Substitutions in a nanobody against a bacterial SH3 domain

The target is a bacterial SH3 domain from Anaerostipes hadrus.

Target sequence: MKATVCNCEKLCVRANPSKDSNVLTIIDVDTVLECELGESTDWCSITKINGIPAIGYCMSRYLKTDESNNRKEVKHG

Starting nanobody, numbered sequentially along the chain: QVQLVESGGGLVRPGGSLRLSCAASGSSFSFDEMGWYRQAPGKQRELVARIFRGGSTDYADSVKGRFTISRDNAKNAVYLQMNSLKPEDTAVYYCNAERQRDYFEDYWGQGTQVTVSS

Nothing here comes from a binding experiment; every structure and every effect is a prediction.

1. As far as binding the target goes, R53W is predicted to be about neutral. It trades a positive charge in the binder's CDR2 for a large aromatic ring. Neither the starting design nor the mutant can be placed reliably on the target, so there are no contacts to compare. The starting design remains the parent.

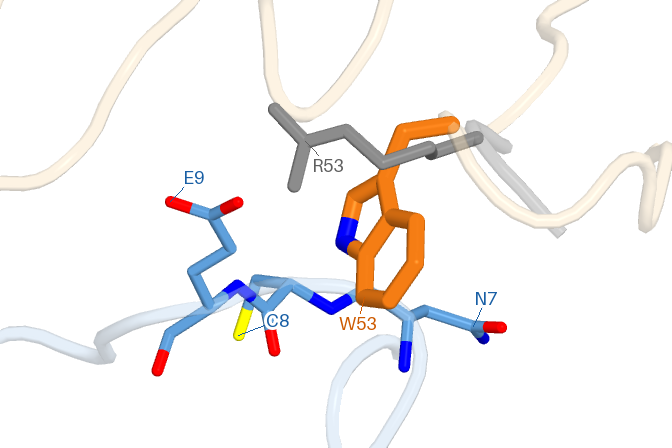
Close-up of R53W near target Asn7, Cys8 and Glu9, with the old side chain in gray, the new one in orange and the target's residues in blue. These views use one predicted model apiece and draw its polar contacts as dashes; the text counts only contacts that most of the models share.

2. Predicted effect on affinity, E98Q: little or none. Glutamine keeps the size of this CDR3 glutamate while dropping its negative charge. The binding mode stays undefined, so removing the charge is apparently not enough to establish an interface. Glu98 stays.

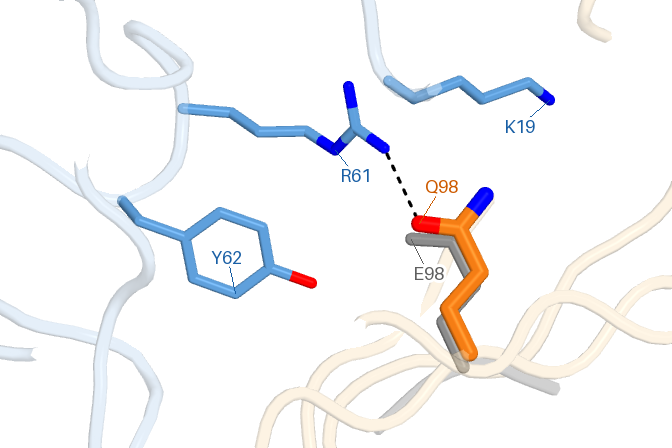
Close-up of E98Q with target Lys19, Arg61 and Tyr62.

3. F52S and F104Y are evaluated together, and the resulting mutant is predicted to be a looser binder than the parent. The first removes an aromatic ring from CDR2, and the second adds a hydroxyl to a ring in CDR3. With no dependable complex before or after, contacts cannot explain the drop or assign it to either substitution. Both are discarded.

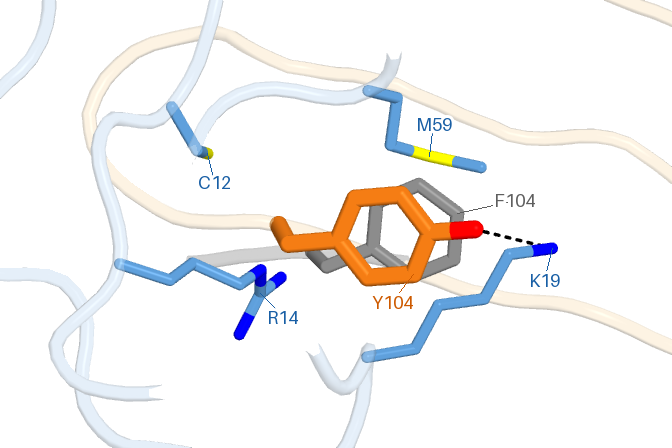
Close-up of F104Y with target Cys12, Arg14, Lys19 and Met59.

4. For binding the target, D102T is computed to be roughly neutral. A small acidic residue in CDR3 becomes a small uncharged one, and the nanobody still has no settled position on the target. The parent is unchanged.

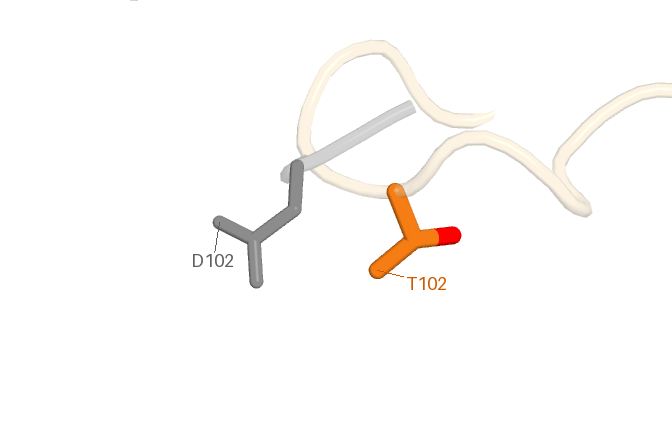
Close-up of D102T, with the old binder laid onto the new pose and no target residue near enough to draw.

5. Expected effect on affinity, E98Y with F104L: beneficial. A defined complex now appears. Binder Tyr98 lies against target Lys19 and Met59, and binder Leu104 also rests on Lys19. Lysine has a long hydrocarbon stem beneath its charge, which plausibly suits both a ring and a leucine, while methionine is a good partner for aromatics. This mutant alone cannot divide the credit between the two substitutions. It becomes the parent.

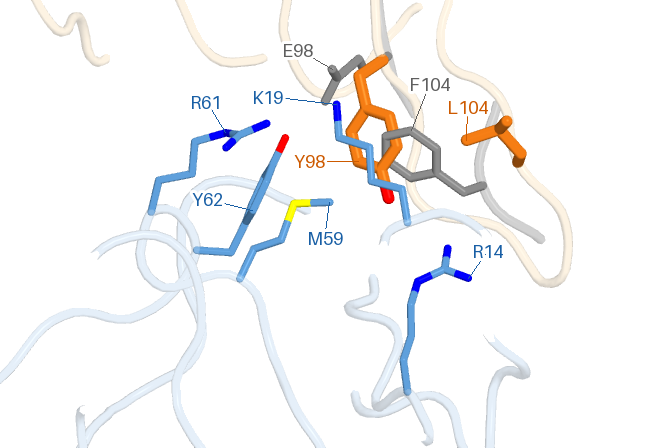
Close-up of E98Y and F104L with target Arg14, Lys19, Met59, Arg61 and Tyr62.

6. Next comes D102F, and the mutant is modelled as a tighter binder than the parent. Binder Asp102 only grazes target Cys12, Val23 and Ile26, whereas Phe102 settles against Val23, Thr25 and Ile26. That patch is largely nonpolar, so a ring that covers it is probably a better match than a carboxylate that prefers water. Phe102 is carried forward.

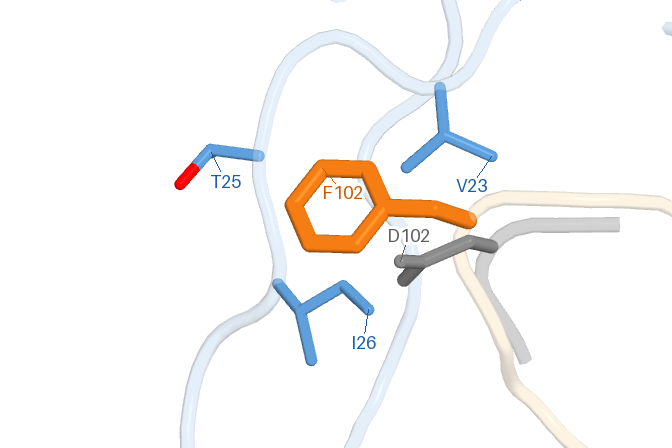
Close-up of D102F with target Val23, Thr25 and Ile26.

7. As far as binding goes, the pair S30R and D58E is predicted to be beneficial. Position 30 in CDR1 makes no consistent target contact as either serine or arginine. In CDR2, Asp58 brushes target Lys72, and Glu58 brushes target Arg61 instead. Elsewhere, binder Ser56 gains a hydrogen bond to target Asn7, and binder Asp106 comes to rest against target Lys19. The benefit may therefore be indirect, since the substituted residues' own contacts hardly explain it. Both enter the parent.

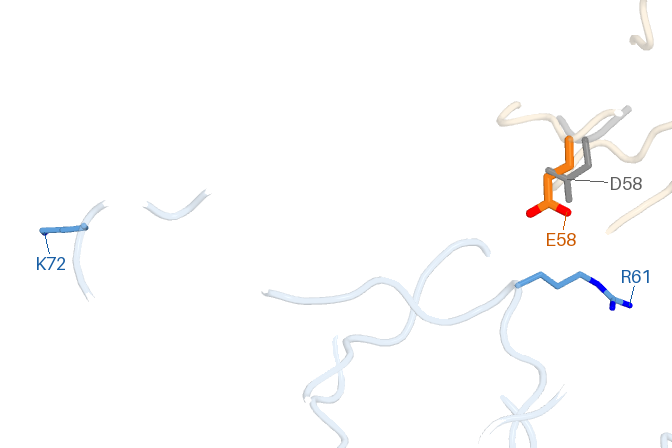
Close-up of D58E with target Arg61 and Lys72.

8. Predicted effect on affinity, E33I with L104T: strongly detrimental. In the parent, Glu33 of CDR1 forms a salt bridge with target Arg61 and a hydrogen bond to target Tyr62, while Leu104 leans on target Lys19. Neither replacement keeps a steady contact, and the nanobody docks differently. Isoleucine cannot make the polar interactions, and threonine is shorter and more polar than leucine, so either could be responsible. The parent stands.

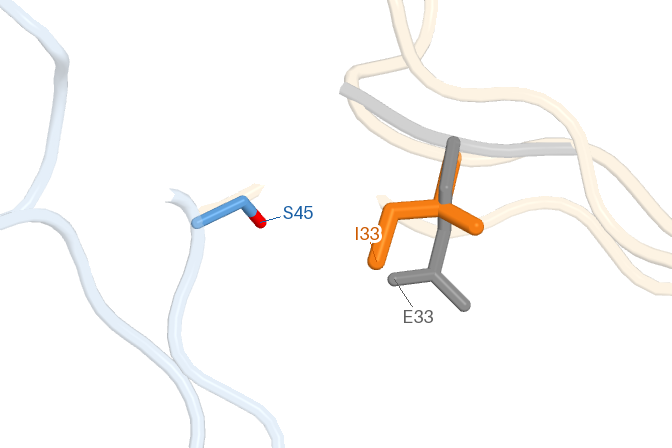
Close-up of E33I with target Ser45, the old binder laid onto the new pose.

9. The mutant carrying Y98S and D106N is expected to bind far more loosely than the parent. In the parent, Tyr98 hydrogen bonds to target Arg14 besides contacting Lys19 and Met59, and Asp106 lies against Lys19 and forms a salt bridge with it. Serine lacks the ring and its reach, and asparagine lacks the charge. The complex is no longer reliably predicted, though the two losses cannot be separated here. Neither substitution is kept.

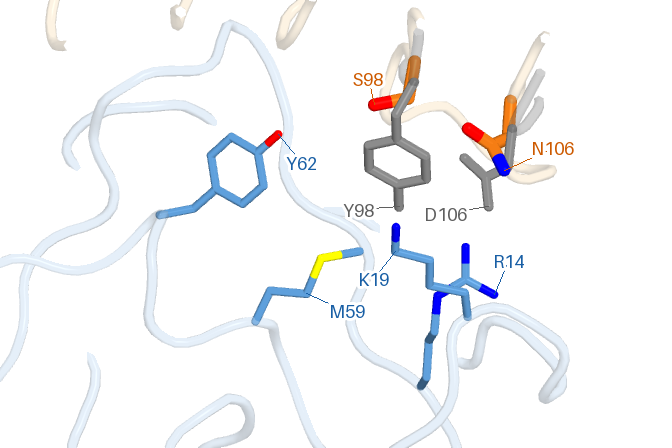
Close-up of Y98S and D106N with target Arg14, Lys19, Met59 and Tyr62.

10. For binding the target, E33A with Q100M is computed to be highly detrimental. Alanine removes the carboxylate that engages target Arg61 and Tyr62. In CDR3, the parent's Gln100 sits against target Leu11 and hydrogen bonds to the backbone of Cys12. Methionine is similar in length but has no amide for such a bond. The mutant has no well-defined binding mode, and how much Q100M contributes is unknown. Both are dropped.

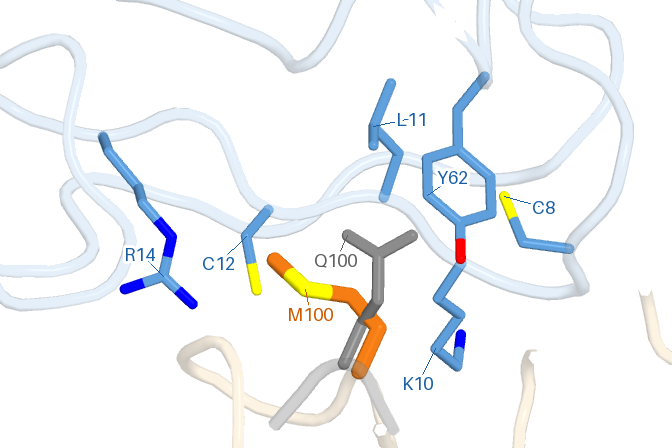
Close-up of Q100M with target Lys10, Leu11 and Cys12, the mutant laid onto the parent's pose.

11. Modelled effect on affinity, E33T: strongly detrimental. This time binder position 33 changes alone, and that is enough to leave the docking uncertain. Threonine can form hydrogen bonds, but it is uncharged and shorter than glutamate. Together with the isoleucine and alanine mutants, this suggests that the site needs a negative charge with enough reach to meet target Arg61 and Tyr62. Glu33 stays.

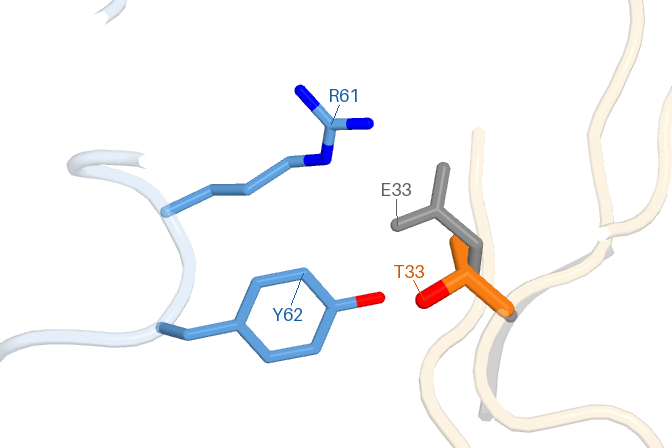
Close-up of E33T with target Arg61 and Tyr62, the mutant laid onto the parent's pose.

12. With Y98E, the nanobody is predicted to be a much looser binder than the parent. Restoring the starting glutamate removes the side chain that contacts target Arg14, Lys19 and Met59, and the defined complex disappears. An acid might seem a natural partner for arginine and lysine, but glutamate, glutamine and serine here all accompany unsettled models. The likely requirement is tyrosine's broad ring, with its hydroxyl available to Arg14. Tyr98 is retained.

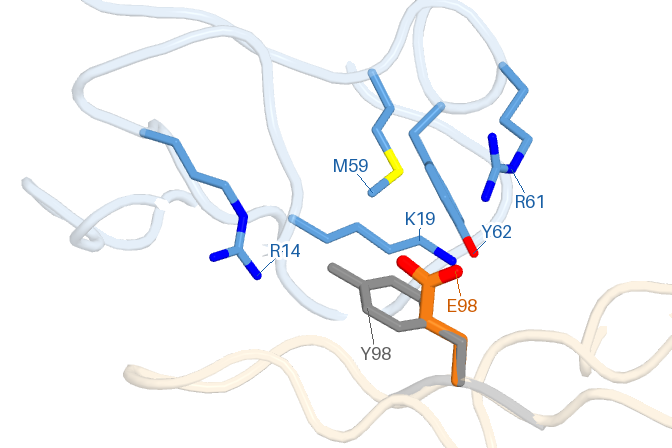
Close-up of Y98E with target Arg14, Lys19 and Met59, the mutant laid onto the parent's pose.

13. As far as binding goes, D32R with L104I is expected to be very detrimental. The parent's Asp32, in CDR1, nestles against target Cys8 and Tyr62, and arginine puts a much longer, oppositely charged side chain there. Isoleucine changes the shape of the residue lying on target Lys19. No trustworthy complex results, and the pairing leaves the effect of D32R itself unresolved. The parent is kept.

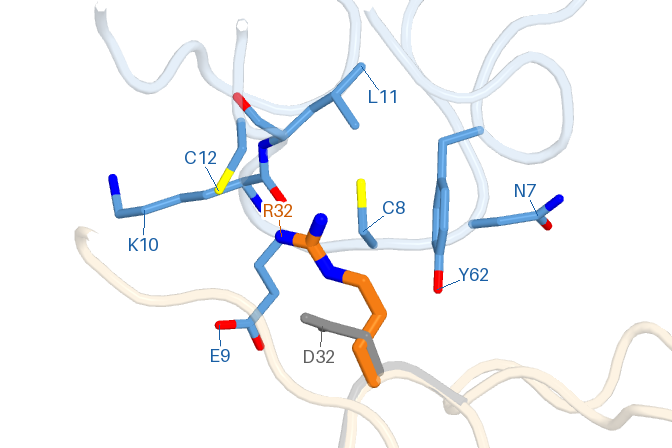
Close-up of D32R with target Cys8, Glu9, Lys10 and Tyr62, the mutant laid onto the parent's pose.

14. Predicted effect on affinity, L104I alone: strongly detrimental. Unlike Leu104, Ile104 has no lasting contact with the target, and binder Asp106 also loses its packing against target Lys19. Leucine and isoleucine are isomers, so shape is the probable cause. Isoleucine branches right next to the backbone, as threonine does, which may alter the loop or keep the side chain away from the lysine. This substitution could account for the previous mutant's drop without any help from D32R. Leu104 stays.

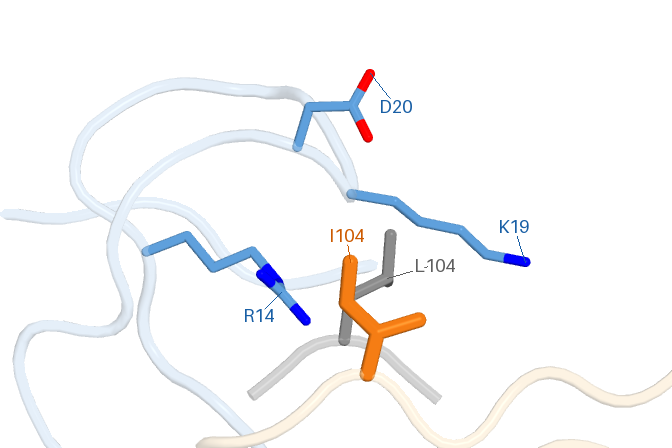
Close-up of L104I with target Arg14, Lys19 and Asp20.

15. The substitution under evaluation is D106E, and the mutant is computed to bind far more loosely than the parent. Glu106 keeps the salt bridge to target Lys19 but no longer fits against that residue as aspartate does. Binder Asp32 also loses its packing with target Tyr62. The extra methylene may nudge the whole nanobody out of register, so conserving the charge does not appear sufficient. Asp106 is retained.

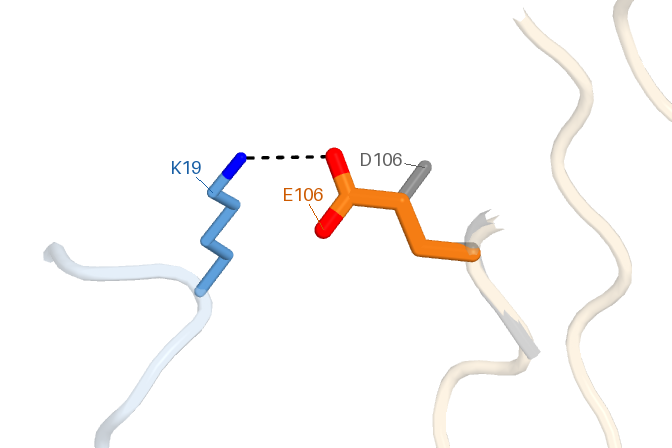
Close-up of D106E with target Lys19, the old binder laid onto the new pose.

16. For binding the target, G54Y is predicted to be beneficial. Gly54 in CDR2 has no side chain and no consistent target contact, whereas Tyr54 lies against target Asn7 and Cys8. Neighboring binder Arg53 also gains contact with Cys8. The ring seems to extend the interface over an available surface without displacing an existing contact. This substitution is kept.

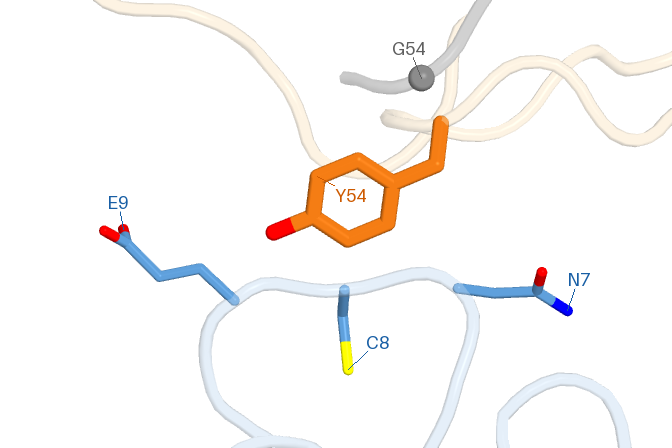
Close-up of G54Y with target Asn7, Cys8 and Glu9.

Mutant 16 is the best design overall, carrying S30R, G54Y, D58E, E98Y, D102F and F104L. Its predicted binding is far better than that of the starting nanobody, although confidence in the modelled interface is only moderate.

Final sequence: QVQLVESGGGLVRPGGSLRLSCAASGSSFRFDEMGWYRQAPGKQRELVARIFRYGSTEYADSVKGRFTISRDNAKNAVYLQMNSLKPEDTAVYYCNAYRQRFYLEDYWGQGTQVTVSS

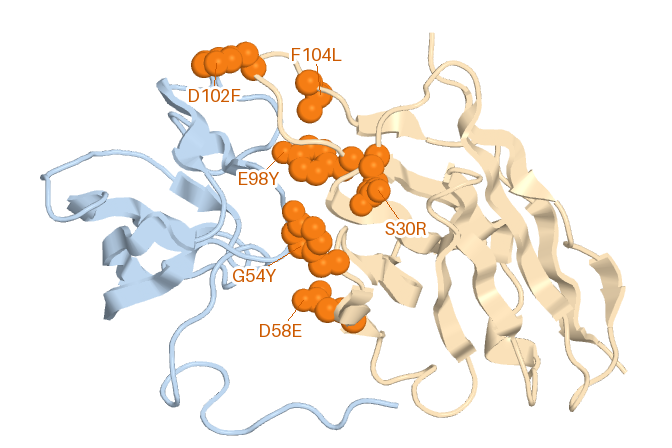
The whole final complex, with the target in pale blue, the binder in pale orange and the side chains that differ from the start as orange spheres.

So what does this target want from a binder? In CDR3, the predictions favor surrounding target Lys19 with closely fitted side chains: tyrosine at 98, which also reaches Arg14 and Met59, leucine at 104, and aspartate at 106 for the salt bridge. They also favor an aromatic ring at 102 over target Val23 and Ile26. Binder Gln100 contacts target Lys10 and Leu11 and hydrogen bonds to the Cys12 backbone, though its importance is not tested alone.

In CDR1 and CDR2, the predictions favor glutamate at 33, facing target Arg61 and Tyr62, and tyrosine at 54 against target Asn7 and Cys8. Binder Asp32, Phe52, Arg53 and Ser56 fill out this side of the modelled interface, around target Asn7 to Glu9 and Tyr62. Binder Arg50 lies against target Arg61 despite their like charges, and no mutant tests whether that is costly.

The predictions argue against losing the charge at 33, replacing the ring at 98 with a smaller polar group, putting a beta-branched residue at 104, or lengthening the acid at 106. Around target Lys19, even conservative substitutions carry a large predicted cost, while the gains from single substitutions come from adding aromatic rings where the binder previously made little or no contact.